A nanobody against a clostridial DUF2922 protein

A phenylalanine sits in a loop of the target, a DUF2922 domain-containing protein from Clostridia, at a site that also takes in neighbouring strands and a helix. All structures and binding changes described here come from computation, and none has been observed in an experiment.

The target sequence is: MASRLEMVFITEGGGRFRISVADPRPDLTAEEVESAMNEVIAKNIFSSRTGDASAILSARIVTTETAELITP

The starting nanobody sequence is: QVQLQESGGGLVQPGGSLRLSCAASGSDFRILLAGWYRQAPGKQREQVATILTPTFIQYADSVKGRFTISRDNAKNTVYLQMNSLKPEDTAVYYCNAQVLYRTGGQEESWGQGTQVTVSS

Numbering runs sequentially along each chain, without an antibody scheme. Every replacement is in the nanobody, and each variant is compared with the reference, the best design up to that point.

R102I alters CDR3, where Arg102 forms a backbone-to-backbone hydrogen bond with target Arg49. The variant performs about as well as the starting design in silico and is set aside. Ile102 keeps that bond, which needs no particular side chain, and rests against target Ser48, while framework Gln47 loses its bond to target Ala22.

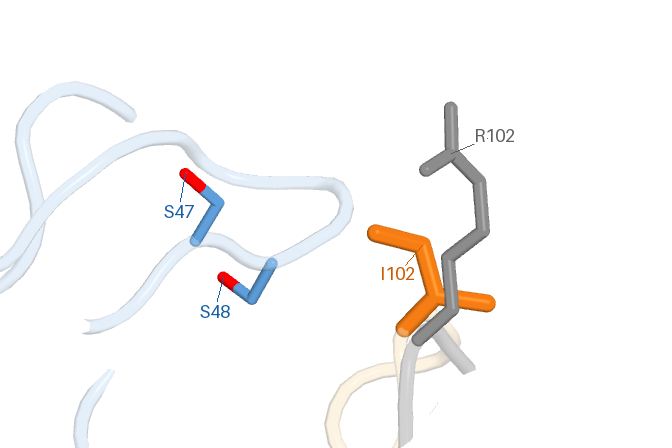
R102I beside target Ser47 and Ser48, with the old side chain gray, the new one orange and target residues blue. Here and below, any dashes link polar atoms that lie close in one sampled model; the text follows the consensus of the predictions, so the two can differ.

F56D replaces a CDR2 ring that lies against target Leu28 and Ala36. The modelled interface deteriorates. Asp56 retains only Ala36 and brings its negative charge close to target Glu39, and the nanobody shifts position. Lost hydrophobic contact and repulsion probably both contribute.

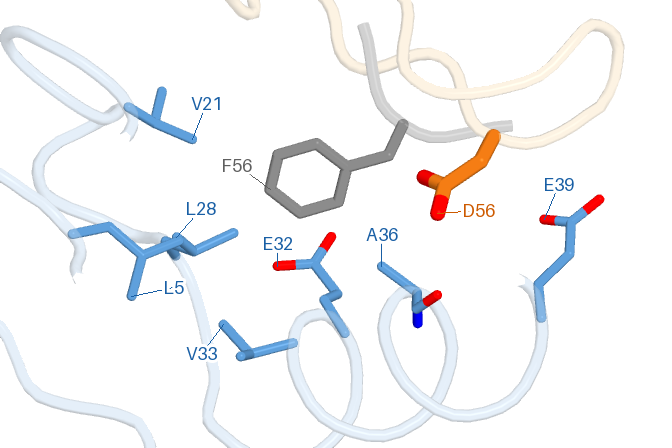
F56D with target Leu28, Ala36 and Glu39.

Thr53 of CDR2 touches target Glu39 and hydrogen-bonds to it. With T53Y, predicted affinity is essentially unchanged, so threonine stays. The tyrosine spreads over target Glu39, Val40 and Lys43, perhaps gaining about as much in packing as it gives up with the bond.

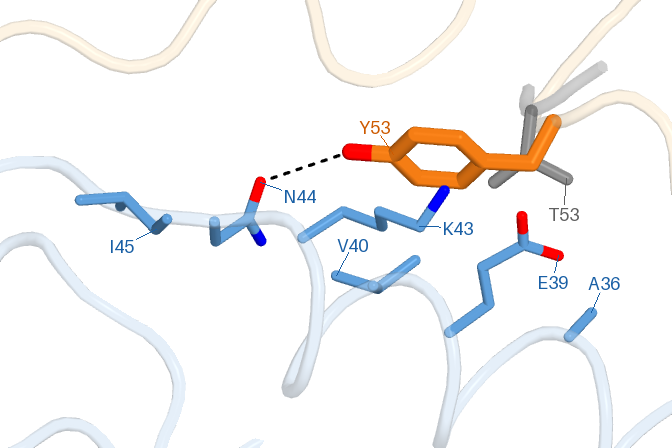
T53Y with target Glu39, Val40 and Lys43.

L33T shortens a CDR1 side chain that contacts target Ile19 and Val21. This variant outperforms the starting design in silico and becomes the reference. Thr33 hydrogen-bonds to the backbone of target Ser20, and the nanobody's Tyr37 and Gln58 gain bonds to target Asp23, although Gln98 and Arg102 lose theirs to the target. A small polar residue seems to suit the exposed backbone of this strand.

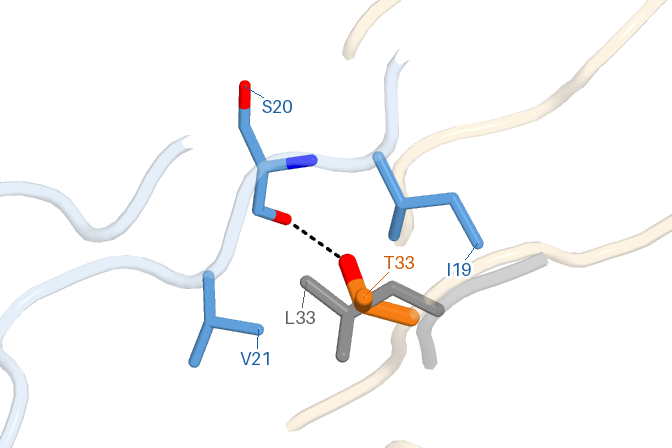
L33T with target Ile19, Ser20 and Val21.

Next door, Leu32 nestles against target Phe17 and Phe46. L32K is expected to reduce affinity sharply. Lysine still reaches both rings and bonds to the backbone of target Arg18, but the nanobody's Tyr37 and Gln106 lose their hydrogen bonds. A charge is probably costly in so nonpolar a setting.

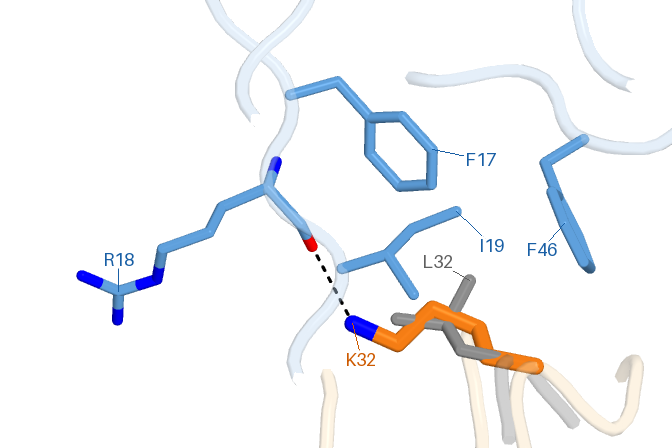
L32K with target Phe17, Arg18 and Phe46.

R30K exchanges one positive residue for another in CDR1, where arginine only grazes target Phe46 and Ser47. The modelled interface holds about level, and the reference stands. Lys30 brushes only Ser47, and the nanobody's Ile53-adjacent and CDR3 contacts with target Ile45 and Arg49 lapse at little apparent cost.

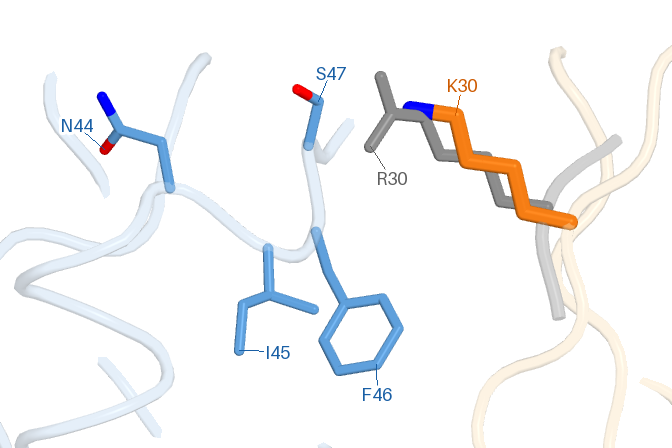
R30K with target Phe46 and Ser47.

Gln58 of CDR2 bonds to the backbone of target Asp23 and Arg25 and leans on Pro24 and Arg25. Q58N underperforms in silico. The shorter amide keeps the Asp23 bond but loses the Arg25 bond and the Pro24 contact, and the nanobody's Thr33 and Tyr37 lose their bonds too. Spanning this loop appears to take the length of glutamine.

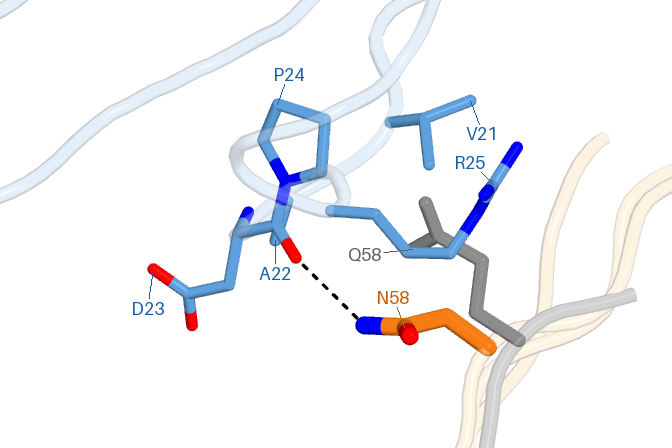
Q58N with target Asp23, Pro24 and Arg25.

L52I moves the branch point of a CDR2 leucine that meets target Met7, Ile19 and Phe46. A fall in affinity is predicted. Ile52 touches target Val21 instead, and the nanobody's Thr33 loses its backbone bond. The two isomers are similarly hydrophobic, so shape is the likely cause.

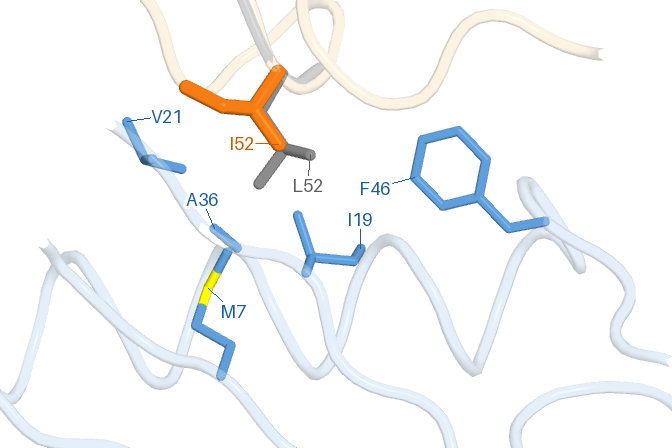
L52I with target Met7, Ile19, Val21 and Phe46.

T53I removes the hydroxyl from Thr53, which now contacts target Ile45 as well as bonding to Glu39. The modelled interface improves, and the replacement is carried forward. Ile53 lies along target Ala36, Glu39 and Val40, while the nanobody's Phe56 gains target Leu5 and Val33. Since tyrosine brought no gain, a compact nonpolar group seems to fit this helix better than either a ring or a hydrogen-bonding threonine.

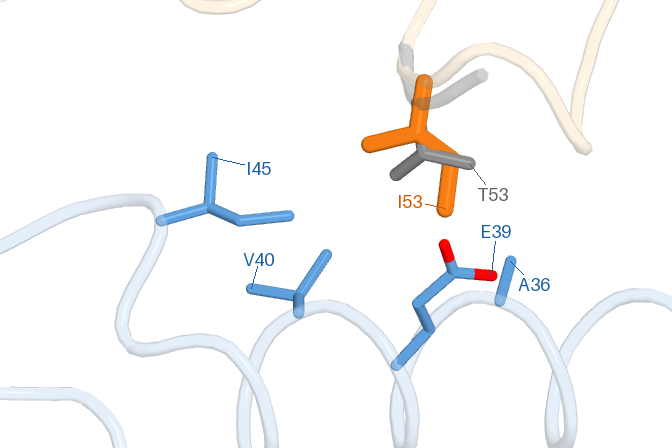
T53I with target Ala36, Glu39 and Val40.

L32F puts a ring in place of the leucine that touches target Phe17 and Phe46. The variant falls far below the reference in silico. Phe32 has the same partners, so the contacts do not explain the loss; a rigid ring may simply fit poorly.

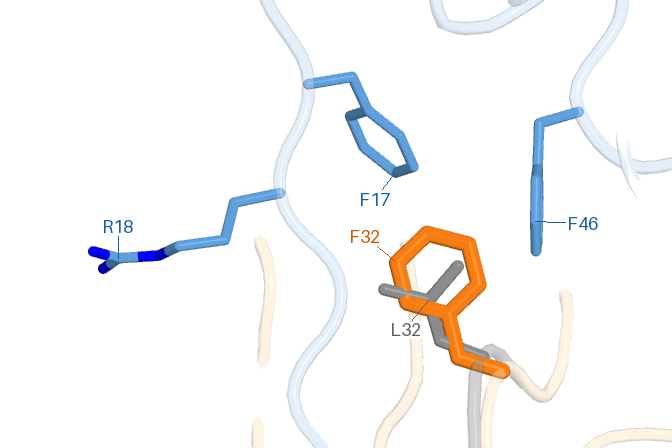
L32F with target Phe17 and Phe46.

T55S trims a methyl group from CDR2 Thr55, which both touches and hydrogen-bonds to target Glu39. No appreciable change in affinity is expected, and threonine is retained. Serine loses the packing but preserves the bond, suggesting that the hydroxyl is what counts.

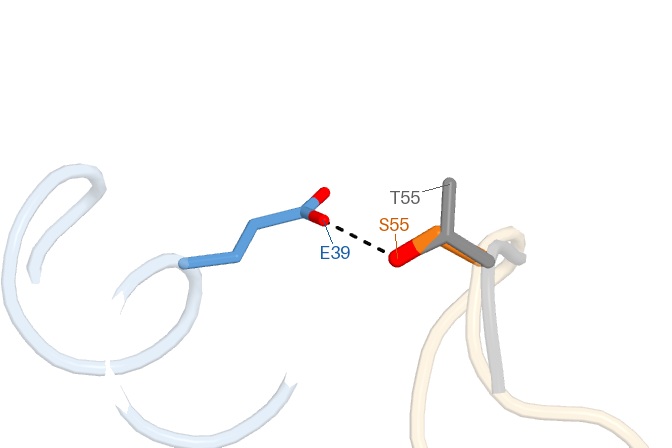
T55S with target Glu39.

F56Y adds a hydroxyl to Phe56, now surrounded by target Leu5, Leu28, Val33 and Ala36. It underperforms the reference in silico. Tyr56 trades Val33 for Val21 and finds no hydrogen-bond partner on the target, so its polar tip may be unwelcome among these hydrocarbon side chains.

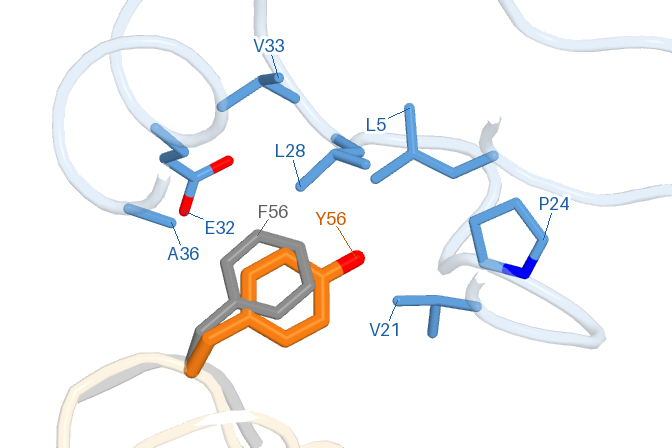
F56Y with target Leu5, Val21, Leu28, Val33 and Ala36.

L52I is tried again, now alongside Ile53, with Leu52 still against target Met7, Ile19 and Phe46. The modelled interface deteriorates severely. Isoleucine holds Ile19 and Phe46 this time and adds Val21, while the nanobody's Phe56 leaves target Val33. Both attempts lose Met7, which suggests that leucine's more distal branch is needed to reach it.

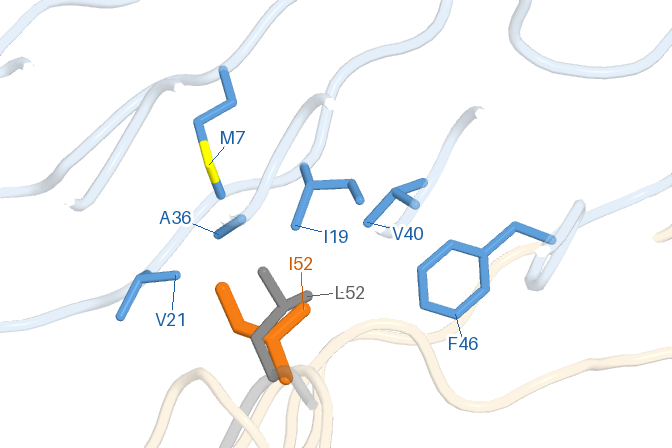
L52I with target Met7, Ile19, Val21 and Phe46.

T55Y enlarges the threonine bonded to target Glu39. A large drop in affinity is predicted. Tyr55 makes only glancing contact with the glutamate and no bond, and the nanobody's Tyr37 loses its bond to target Asp23. Given the serine result, the hydroxyl apparently has to sit close to the main chain.

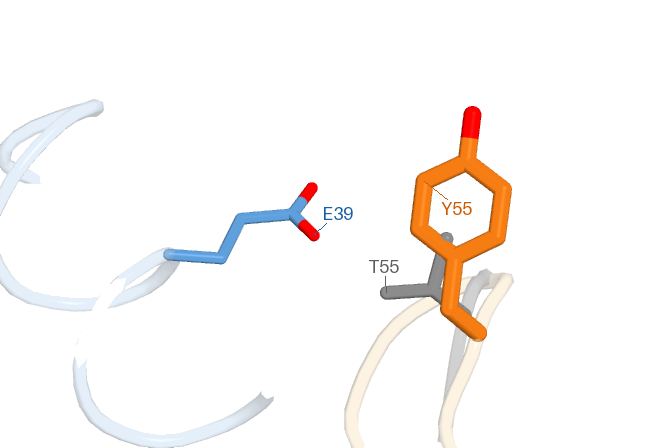
T55Y with target Glu39.

L32Y revisits the leucine lodged against target Phe17 and Phe46. This variant underperforms in silico. Tyr32 keeps Phe46 but exchanges Phe17 for Ile19. With lysine and both aromatic residues trailing leucine, the position seems to call for a medium-sized aliphatic group.

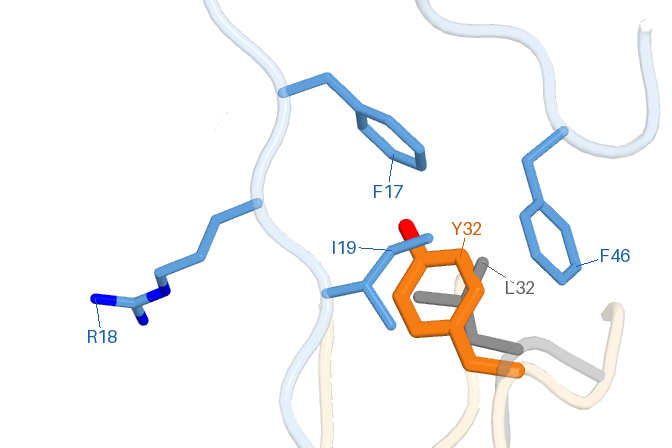
L32Y with target Phe17, Ile19 and Phe46.

I31V shortens a CDR1 residue that scarcely reaches target Phe46. Predicted affinity stays about where it was, and the reference is kept. Valine is just as peripheral, so there is probably little to lose.

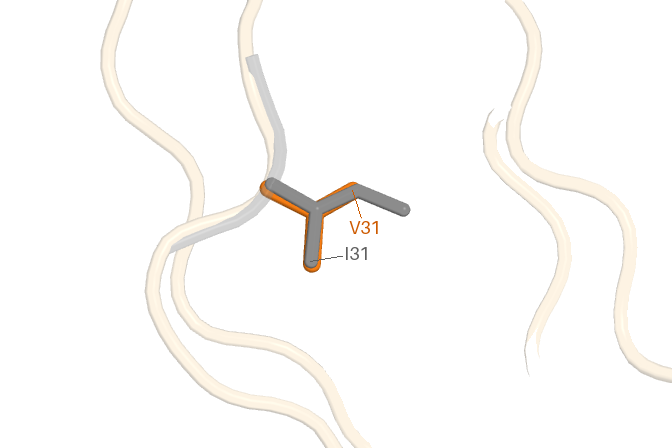
I31V, with no target residue close enough to be drawn.

T50Y places a ring at CDR2 Thr50, which only skims target Val21 and Ala22. The replacement is expected to enhance affinity and joins the reference. Tyr50 settles against both residues, and the nanobody's Gln58 gains a bond to the Ala22 backbone while giving up its packing against target Arg25. The ring likely fills space that threonine left empty.

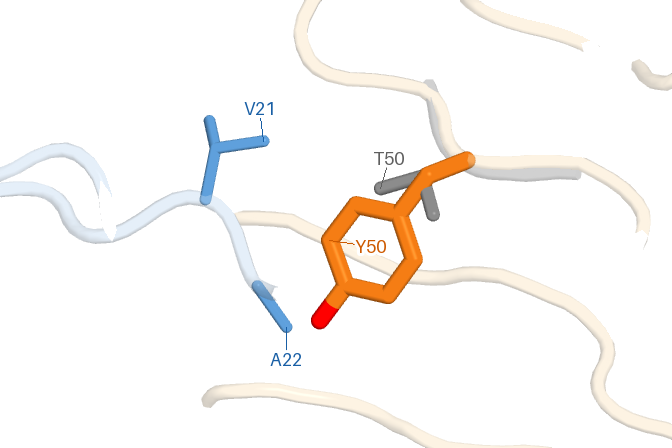
T50Y with target Val21 and Ala22.

T33L restores the original leucine in place of the threonine bonded to the backbone of target Ser20. The variant underperforms by a wide margin in silico. Leu33 contacts target Val21 but cannot make that bond. Although the nanobody's Gln98 takes over at Ser20, its Arg30 and Tyr37 lose their bonds and Tyr50 leaves target Ala22. Threonine thus appears to help its neighbours seat as well.

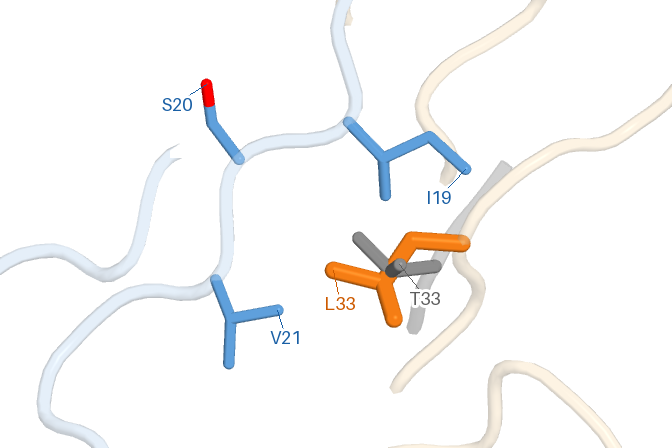
T33L with target Ile19, Ser20 and Val21.

F56L swaps the ring resting on target Leu5, Leu28 and Ala36 for an aliphatic side chain. The modelled interface deteriorates greatly. Leu56 reaches only Ala36, and the nanobody's Ile53 loses target Ile45. Taken with aspartate and tyrosine, this suggests that the patch needs both the breadth of a ring and a wholly nonpolar surface.

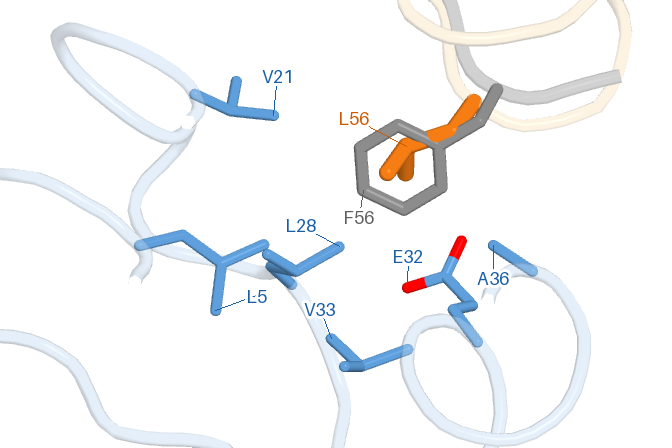
F56L with target Leu5, Leu28 and Ala36.

The best design overall is L33T/T50Y/T53I. It far outperforms the starting nanobody in silico, and its interface is predicted with confidence.

Its sequence is: QVQLQESGGGLVQPGGSLRLSCAASGSDFRILTAGWYRQAPGKQREQVAYILIPTFIQYADSVKGRFTISRDNAKNTVYLQMNSLKPEDTAVYYCNAQVLYRTGGQEESWGQGTQVTVSS

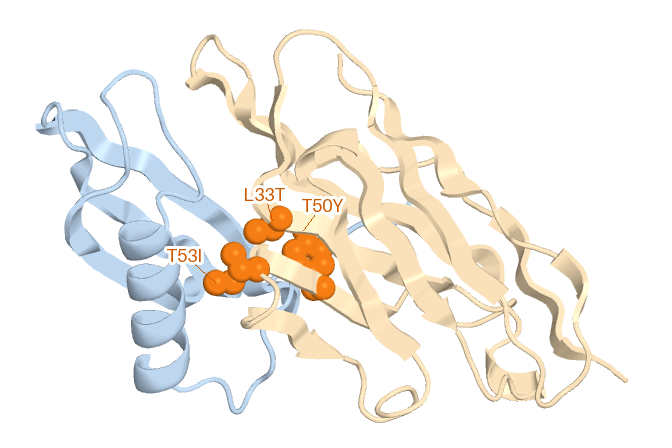
The final complex, with the target pale blue, the nanobody pale orange and side chains that differ from the start as orange spheres.

The predictions favor a binder with closely fitted hydrophobic side chains: Leu32 against target Phe17 and Phe46, Leu52 against Met7, Ile19 and Phe46, and Phe56 over Leu5, Leu28 and Ala36. They also favor a compact nonpolar residue at binder position 53, along the target helix, and a ring such as tyrosine at position 50, over target Val21 and Ala22.

The preferred polar groups are those of the right reach: Thr33 for the backbone of target Ser20, Gln58 for the backbone of Ala22, Asp23 and Arg25, and threonine or serine at position 55 for Glu39. Binder positions 30, 31 and 102 tolerate the replacements tried. The models argue against charge at 32 or 56, rings at 32 or 55, leucine at 33, a shorter amide at 58, and even such conservative exchanges as isoleucine at 52 or tyrosine or leucine at 56.